Sequence changes in a nanobody designed against an arachnid acylphosphatase

The target was an acylphosphatase from Arachnida: MYTSTAISSASTYHVSSISSSSPINRVLVQIDFEVFGDFSGVYFTKYAKEMSEKLGLKGWVMLSRRGTVIGQIQGEKEKIDEMALWLRLQGSPGSRIEHANFTNWQIIDSITYRNFSIRF

The starting nanobody, numbered sequentially rather than by an antibody scheme, was: QLQLQESGPGLVKPSETLSLTCTVSGGPLLGDFVTLGWIRQPPGKGLEWIGHISDSGSTHYEPSLENRVTISVDTSKNQFSLKLSSVTAADTAVYYCARFSILLSEVHRGQGTLVTVSS

A model of the two together, with the target as the first chain:
Amino acid sequence: MYTSTAISSASTYHVSSISSSSPINRVLVQIDFEVFGDFSGVYFTKYAKEMSEKLGLKGWVMLSRRGTVIGQIQGEKEKIDEMALWLRLQGSPGSRIEHANFTNWQIIDSITYRNFSIRF
Amino acid sequence: QLQLQESGPGLVKPSETLSLTCTVSGGPLLGDFVTLGWIRQPPGKGLEWIGHISDSGSTHYEPSLENRVTISVDTSKNQFSLKLSSVTAADTAVYYCARFSILLSEVHRGQGTLVTVSS
Repeated sequence: MYTSTAISSASTYHVSSISSSSPINRVLVQIDFEVFGDFSGVYFTKYAKEMSEKLGLKGWVMLSRRGTVIGQIQGEKEKIDEMALWLRLQGSPGSRIEHANFTNWQIIDSITYRNFSIRF
Repeated sequence: QLQLQESGPGLVKPSETLSLTCTVSGGPLLGDFVTLGWIRQPPGKGLEWIGHISDSGSTHYEPSLENRVTISVDTSKNQFSLKLSSVTAADTAVYYCARFSILLSEVHRGQGTLVTVSS
């Protein structure tokens, strides 16, 4: 279980929370992305789906008409961070990533996608 | 302007610990939704994620390296570090530190440092 004690920014009480276990607070995040680069023949959307599923993320990804990879991901903040790093710095084997834009970042109350899908 | 510079030995003997430090200058080390990470590129291979530390202090490591890797932060020196224990020739790579601001869509990466594992 990858659980951690949450420490709030208003917490003058965090010392006592550290000395005793608190309920896990998780921050759910939604973010849009567009990844620029060369994605010919590298199955980027397939690998993105597999990575998102491994991280427990929901949402979608697609190859845009202009050749960028776009999508939206929802999930725990730490897993969103991992996916964003993968999208910007690693990608699928053989992909060439030039840059990535992450937009419409927001904290959300609940996950609204049932799965992670590739759109066409 | 914010810059990252790797430092540490370029040659490490097998079974020893690879130790690198990343110094951040021209801006703060940490911030909301800022992630500090290490990646590497072995000869003839693509980039491999090693791990990162989030703005909450939580560490996340590549599962195949998890038992050998530690990432830590020294805010007083505006630095973060990588230790990779029990190295073998397979750990020879160019190592990069990176600072990623998700909210600004900004990545700052060091120039990279070659670490060779050899007797």

All structures and outcomes were computed rather than measured, with each change judged from the predicted interface.

The first variant, D55F in CDR2, was predicted to be severely damaging. In the starting design, Asp55 formed a salt bridge with target Lys77, although it also lay near the like charge of target Asp81. With phenylalanine, the nanobody could not be placed reliably on the target, which suggested that the charge pair mattered more than the nearby repulsion. The starting design remained the parent.

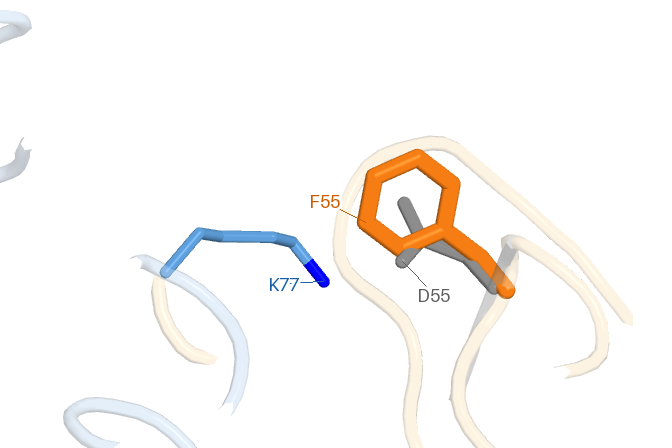
D55F beside target Lys77, overlaid on the parent's pose, with the old side chain gray, the new one orange and target residues blue. Throughout, dashed lines are the polar contacts of just the one model drawn; the text goes by what most predictions agree on, which may be fewer bonds.

L103Y, in CDR3, was predicted to be tolerated, with no clear gain or loss. Leu103 rested against target Trp105. In a different binding pose, tyrosine kept that contact, reached target Ile31, Ala84 and Phe102, and both touched and hydrogen-bonded to target Asp81. These wider contacts did not amount to a better interface, and leucine was retained.

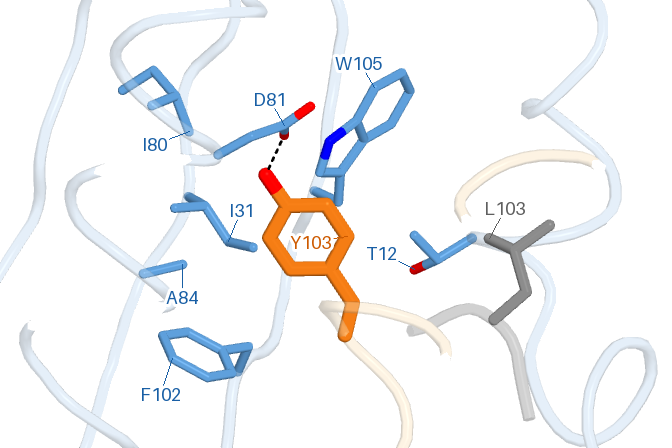
L103Y among target Thr12, Ile31, Ile80, Asp81, Ala84, Phe102 and Trp105, with the parent overlaid on the variant's pose.

The CDR1 change F33E was computed to be favorable. Phe33 had lain against target Val29, Lys77 and Trp105. In a shifted pose, glutamate gave up Val29, stayed against Trp105 and formed a salt bridge with Lys77. Pairing with the lysine apparently outweighed the cost of approaching target Asp81, and this variant became the parent.

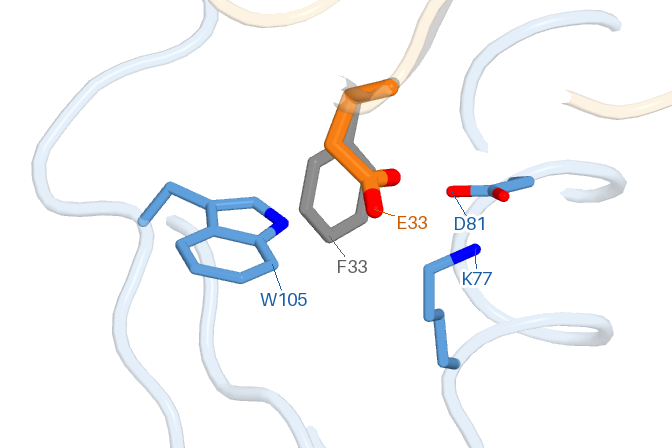
F33E with target Lys77, Asp81 and Trp105, shown in the variant's pose.

A variant combining H52V, D55K and L103F badly underperformed the parent in silico. His52 had contacted target Leu85, and Leu103 target Trp105, but no dependable pose remained. Lysine at position 55 would face target Lys77 with a like charge in place of a salt bridge. This was a plausible cause, though the three changes could not be separated.

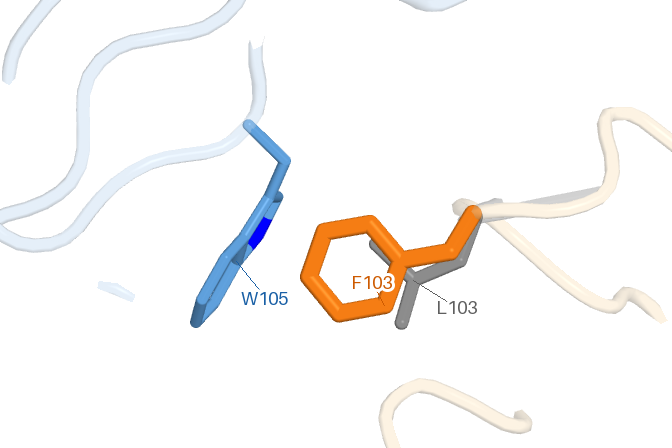
L103F beside target Trp105, overlaid on the parent's pose.

E33M was computed to be strongly unfavorable. The pose moved, and methionine lay against target Lys77 and Trp105 but could not replace the salt bridge made by Glu33. Since glutamate had now surpassed both phenylalanine and methionine, the position appeared to need charge more than hydrophobic bulk. Glu33 was kept.

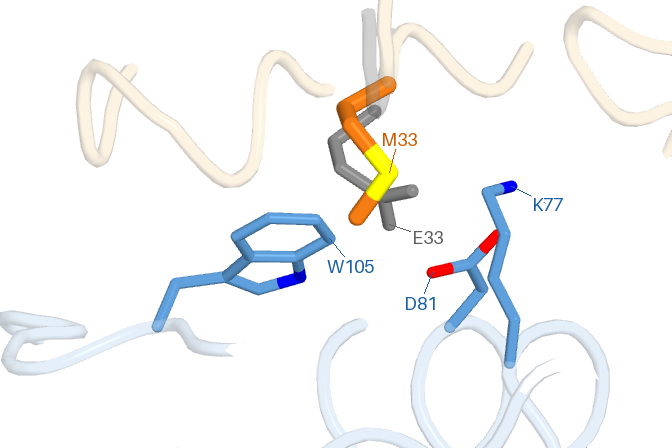
E33M with target Lys77, Asp81 and Trp105.

In CDR3, F100I was predicted to be highly damaging. The ring of Phe100 sat against target Ala84, Leu85 and Arg88 on a helix and Phe102 on a strand. Isoleucine left no reliable pose, probably because a smaller, branched side chain could not span these elements as the flat ring did.

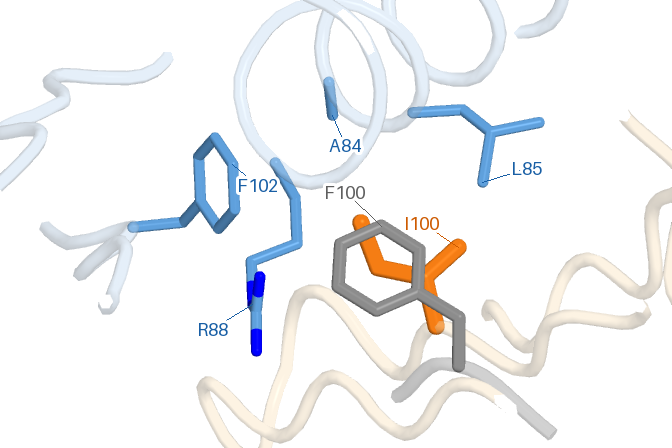
F100I among target Ala84, Leu85, Arg88 and Phe102.

T35I, in CDR1, outperformed the parent by a wide margin in silico. Thr35 had touched target Leu85, whereas isoleucine settled against target Asp81 as the pose adjusted. Isoleucine keeps the branched shape of threonine but replaces its hydroxyl with a larger nonpolar group, which may have fitted the helix surface more closely. The change was carried forward alongside Glu33.

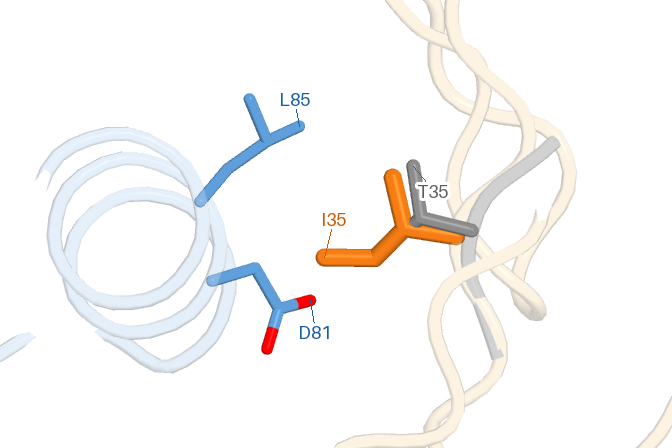
T35I beside target Asp81 and Leu85.

Together, I35N, S54K and S105V were computed to be very unfavorable. In the parent, Ile35 lay against target Asp81, Ser54 grazed the same residue, and Ser105 in CDR3 hydrogen-bonded to the backbone of target Phe102. The variant had no trustworthy pose. Restoring polarity at position 35 or removing the hydroxyl at 105 could each have contributed, as could the added lysine.

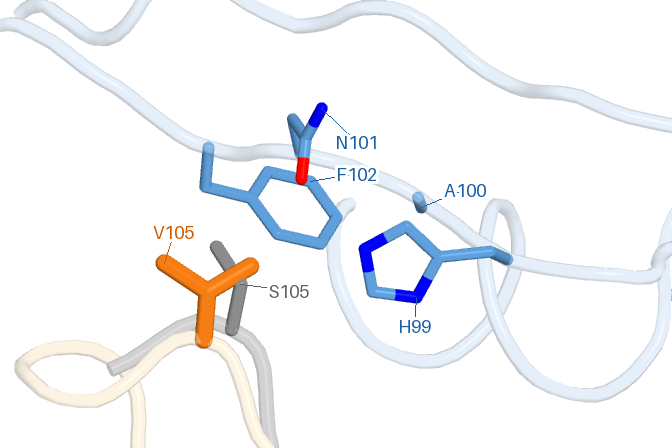
S105V near target His99, Ala100, Asn101 and Phe102, overlaid on the parent's pose.

The combination of D32V, S58I and V107F was predicted to be advantageous. Asp32 in CDR1 had no consistent partner, whereas valine reached target Trp105. In CDR2, Ile58 rested on target Glu78, which serine had only brushed. In CDR3, Phe107 kept valine's contact with target Leu89 but not with Arg88. The pose shifted, also bringing Glu33 snugly against target Lys77. Added nonpolar contact may explain the gain, but no single change could be credited, and all three entered the parent.

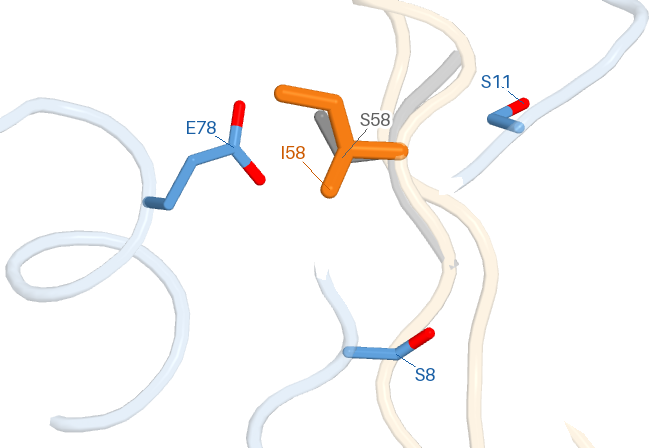
S58I with target Ser8, Ser11 and Glu78, shown in the variant's pose.

A variant carrying E33F, I58S and F100L underperformed this parent in silico. Phe33 regained target Val29 but forfeited the salt bridge to Lys77 and a hydrogen bond to Trp105. Leu100 held the target helix but missed Phe102. Ser58 hydrogen-bonded to target Glu78, while Ser54 and His60 lost their bonds to it. In the altered pose, Ser105 met target Asn101 and Val32 left target Trp105. The losses seemingly outweighed the new contacts.

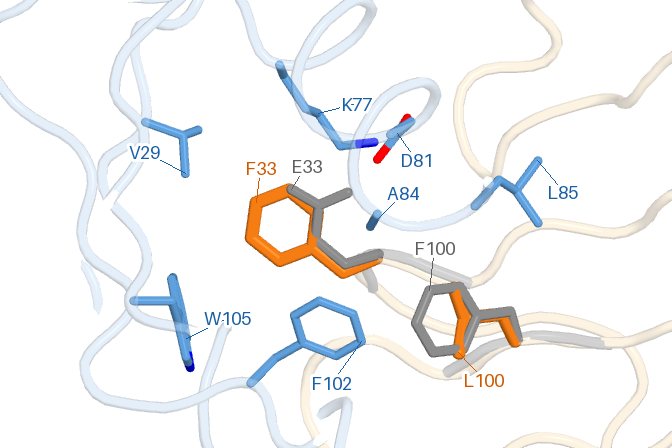
E33F and F100L with target Val29, Lys77, Asp81, Ala84, Leu85, Phe102 and Trp105, shown in the variant's pose.

D55L, I102Y and F107M were jointly predicted to be severely damaging. They removed the salt bridge from Asp55 to target Lys77, replaced the ring against target Leu89, and enlarged Ile102, which had fitted against target Asp81, Ala84 and Phe102. No credible pose emerged. The lost charge matched earlier results at position 55, although crowding by tyrosine was also possible.

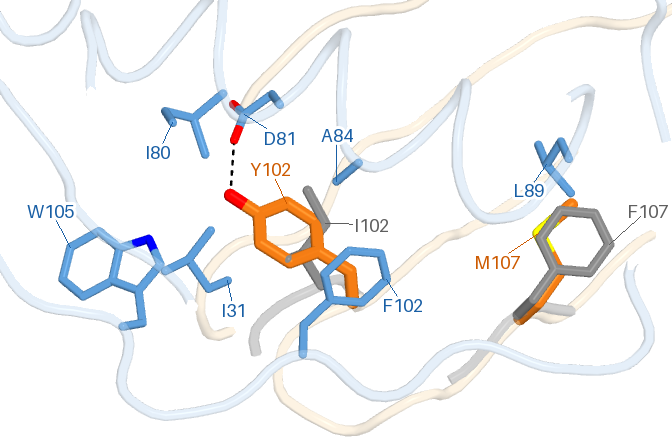
I102Y and F107M with target Ile31, Ile80, Asp81, Ala84, Leu89, Phe102 and Trp105.

The set S56G, Y61F and S105P was computed to be highly unfavorable. Position 56 traded glancing contacts with target Lys77 and Glu78 for equally faint ones with Tyr2 and Ile18, and position 61 had no regular partner in either form. Proline, lacking a hydroxyl, lost the bond to the backbone of target Phe102 and merely skimmed Ala100 and Asn101. As the nanobody moved, Val32 also parted from target Trp105, and Ile102 from target Ala84.

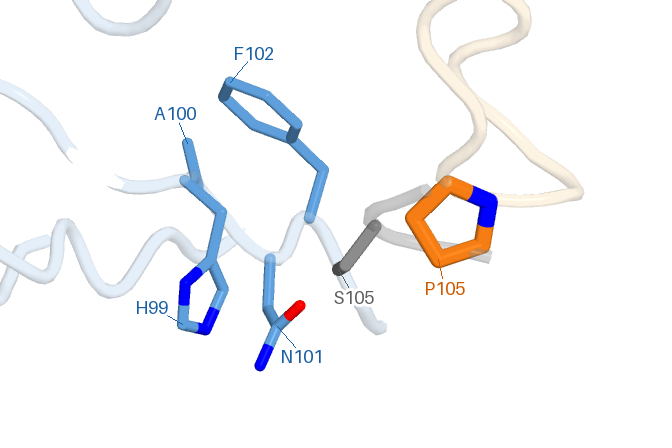
S105P beside target His99, Ala100, Asn101 and Phe102.

S105N alone greatly underperformed the parent in silico. Asparagine hydrogen-bonded to target Asn101 and the backbone of Ala100 instead of the backbone of Phe102, and the accompanying shift drew Val32 off target Trp105. This variant isolated the importance of Ser105. Its short side chain probably set a spacing from the strand that a longer polar group could not reproduce.

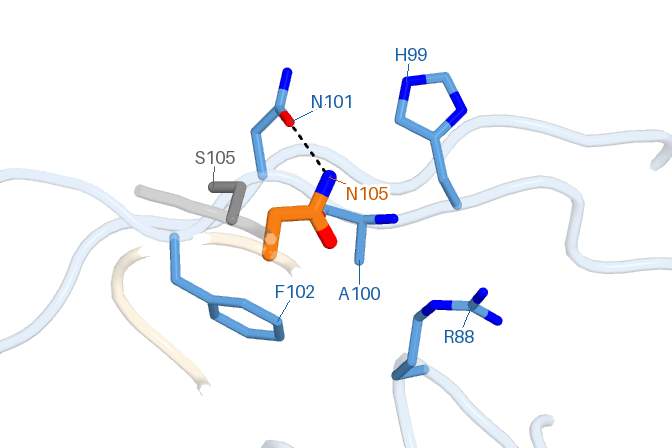
S105N with target Arg88, His99, Ala100, Asn101 and Phe102.

Combining S54H, I58K and S105L was predicted to be very damaging. Ser54 had hydrogen-bonded to target Glu78 and Ile58 had leaned on it, while Ser105 held the target strand. Although lysine might in principle pair with Glu78, the complex could not be modelled with confidence. Loss of Ser105 may have sufficed, leaving the effects of the other changes uncertain.

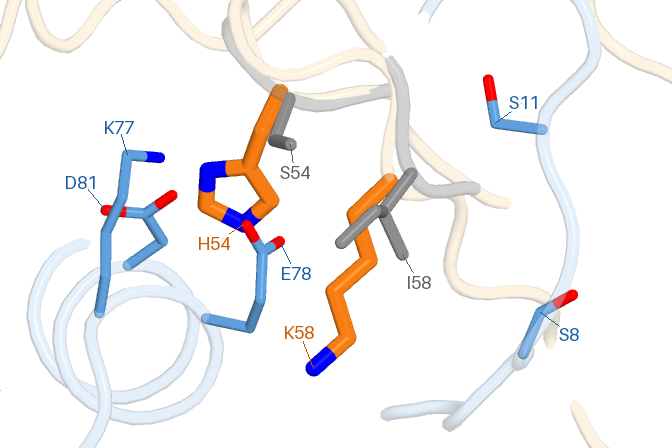
I58K and S54H with target Ser8, Ser11, Lys77, Glu78 and Asp81, overlaid on the parent's pose.

With S56T, G57E and S105D, the computed outcome was strongly unfavorable. In a shifted pose, Thr56 touched target Lys77 and hydrogen-bonded to Glu78, while position 57 still made no lasting contact. Asp105 gained a salt bridge to target Arg88 and a bond to the backbone of Ala100, but lost the bond to Phe102. New polar contacts again seemed a poor substitute for the one serine made.

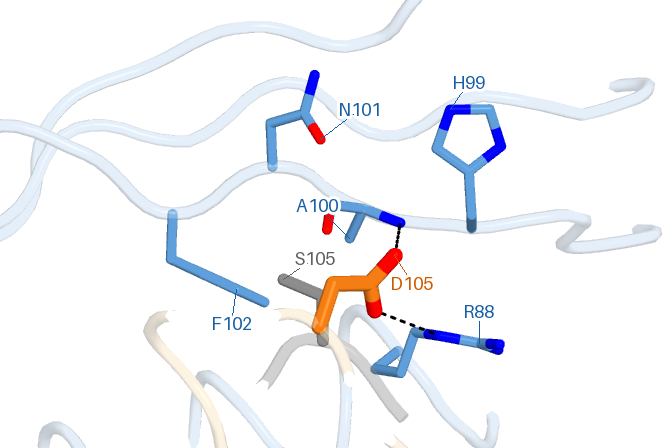
S105D with target Arg88, His99, Ala100, Asn101 and Phe102.

The CDR2 changes H52Y, D55E and H60Q together underperformed the parent in silico. Tyr52 preserved the contact with target Leu85, and Glu55 the salt bridge with target Lys77. Gln60, however, gave up histidine's contact and hydrogen bond with target Glu78 and only grazed Glu82. The pose moved, breaking the hydrogen bonds from Ser54 to target Glu78 and from Glu33 to target Trp105. This thinner polar network probably explained the decline, and the parent was kept.

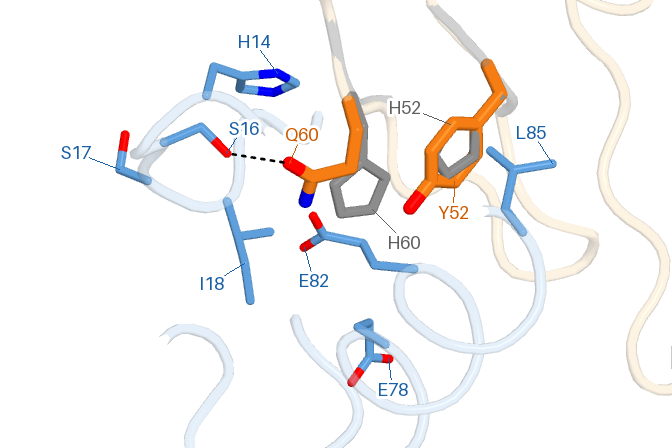
H60Q and H52Y with target His14, Ser16, Ser17, Ile18, Glu78, Glu82 and Leu85, shown in the variant's pose.

The best design overall carried D32V, F33E, T35I, S58I and V107F. It had a confidently predicted interface and far outperformed the starting nanobody in silico.

Its sequence was: QLQLQESGPGLVKPSETLSLTCTVSGGPLLGVEVILGWIRQPPGKGLEWIGHISDSGITHYEPSLENRVTISVDTSKNQFSLKLSSVTAADTAVYYCARFSILLSEFHRGQGTLVTVSS

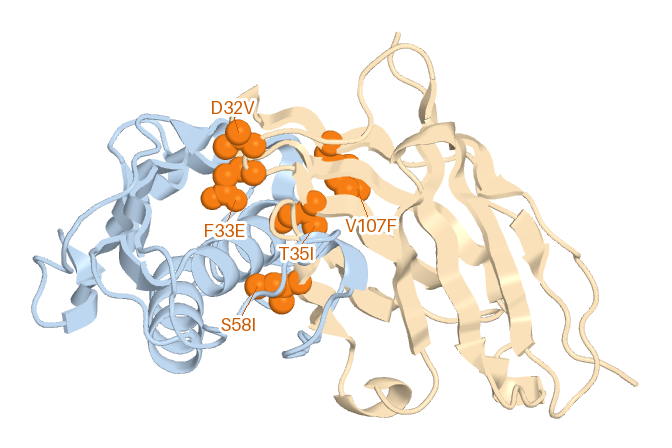
The final complex, with the target pale blue, the nanobody pale orange and side chains that differ from the start as orange spheres.

Against this target, the predictions favored acidic side chains at binder positions 33 and 55, both paired with target Lys77 despite the nearby Asp81. They also favored nonpolar cover for the helix, with Ile35 against target Asp81 and Leu85, and an aromatic Phe100 reaching from the helix to target Phe102, accompanied by binder Ile102. At binder position 105 they preferred serine, whose small size suited a hydrogen bond to the backbone of target Phe102.

Around this core, Ser54, Ile58 and His60 engaged target Glu78, Val32 and Leu103 met target Trp105, His52 touched target Leu85, and Phe107 covered target Leu89. The individual worth of these residues was less certain, although position 103 accepted tyrosine. The predictions argued against removing either acid, replacing the ring at position 100 with a smaller aliphatic group, or substituting Ser105, even when the substitute offered additional contacts.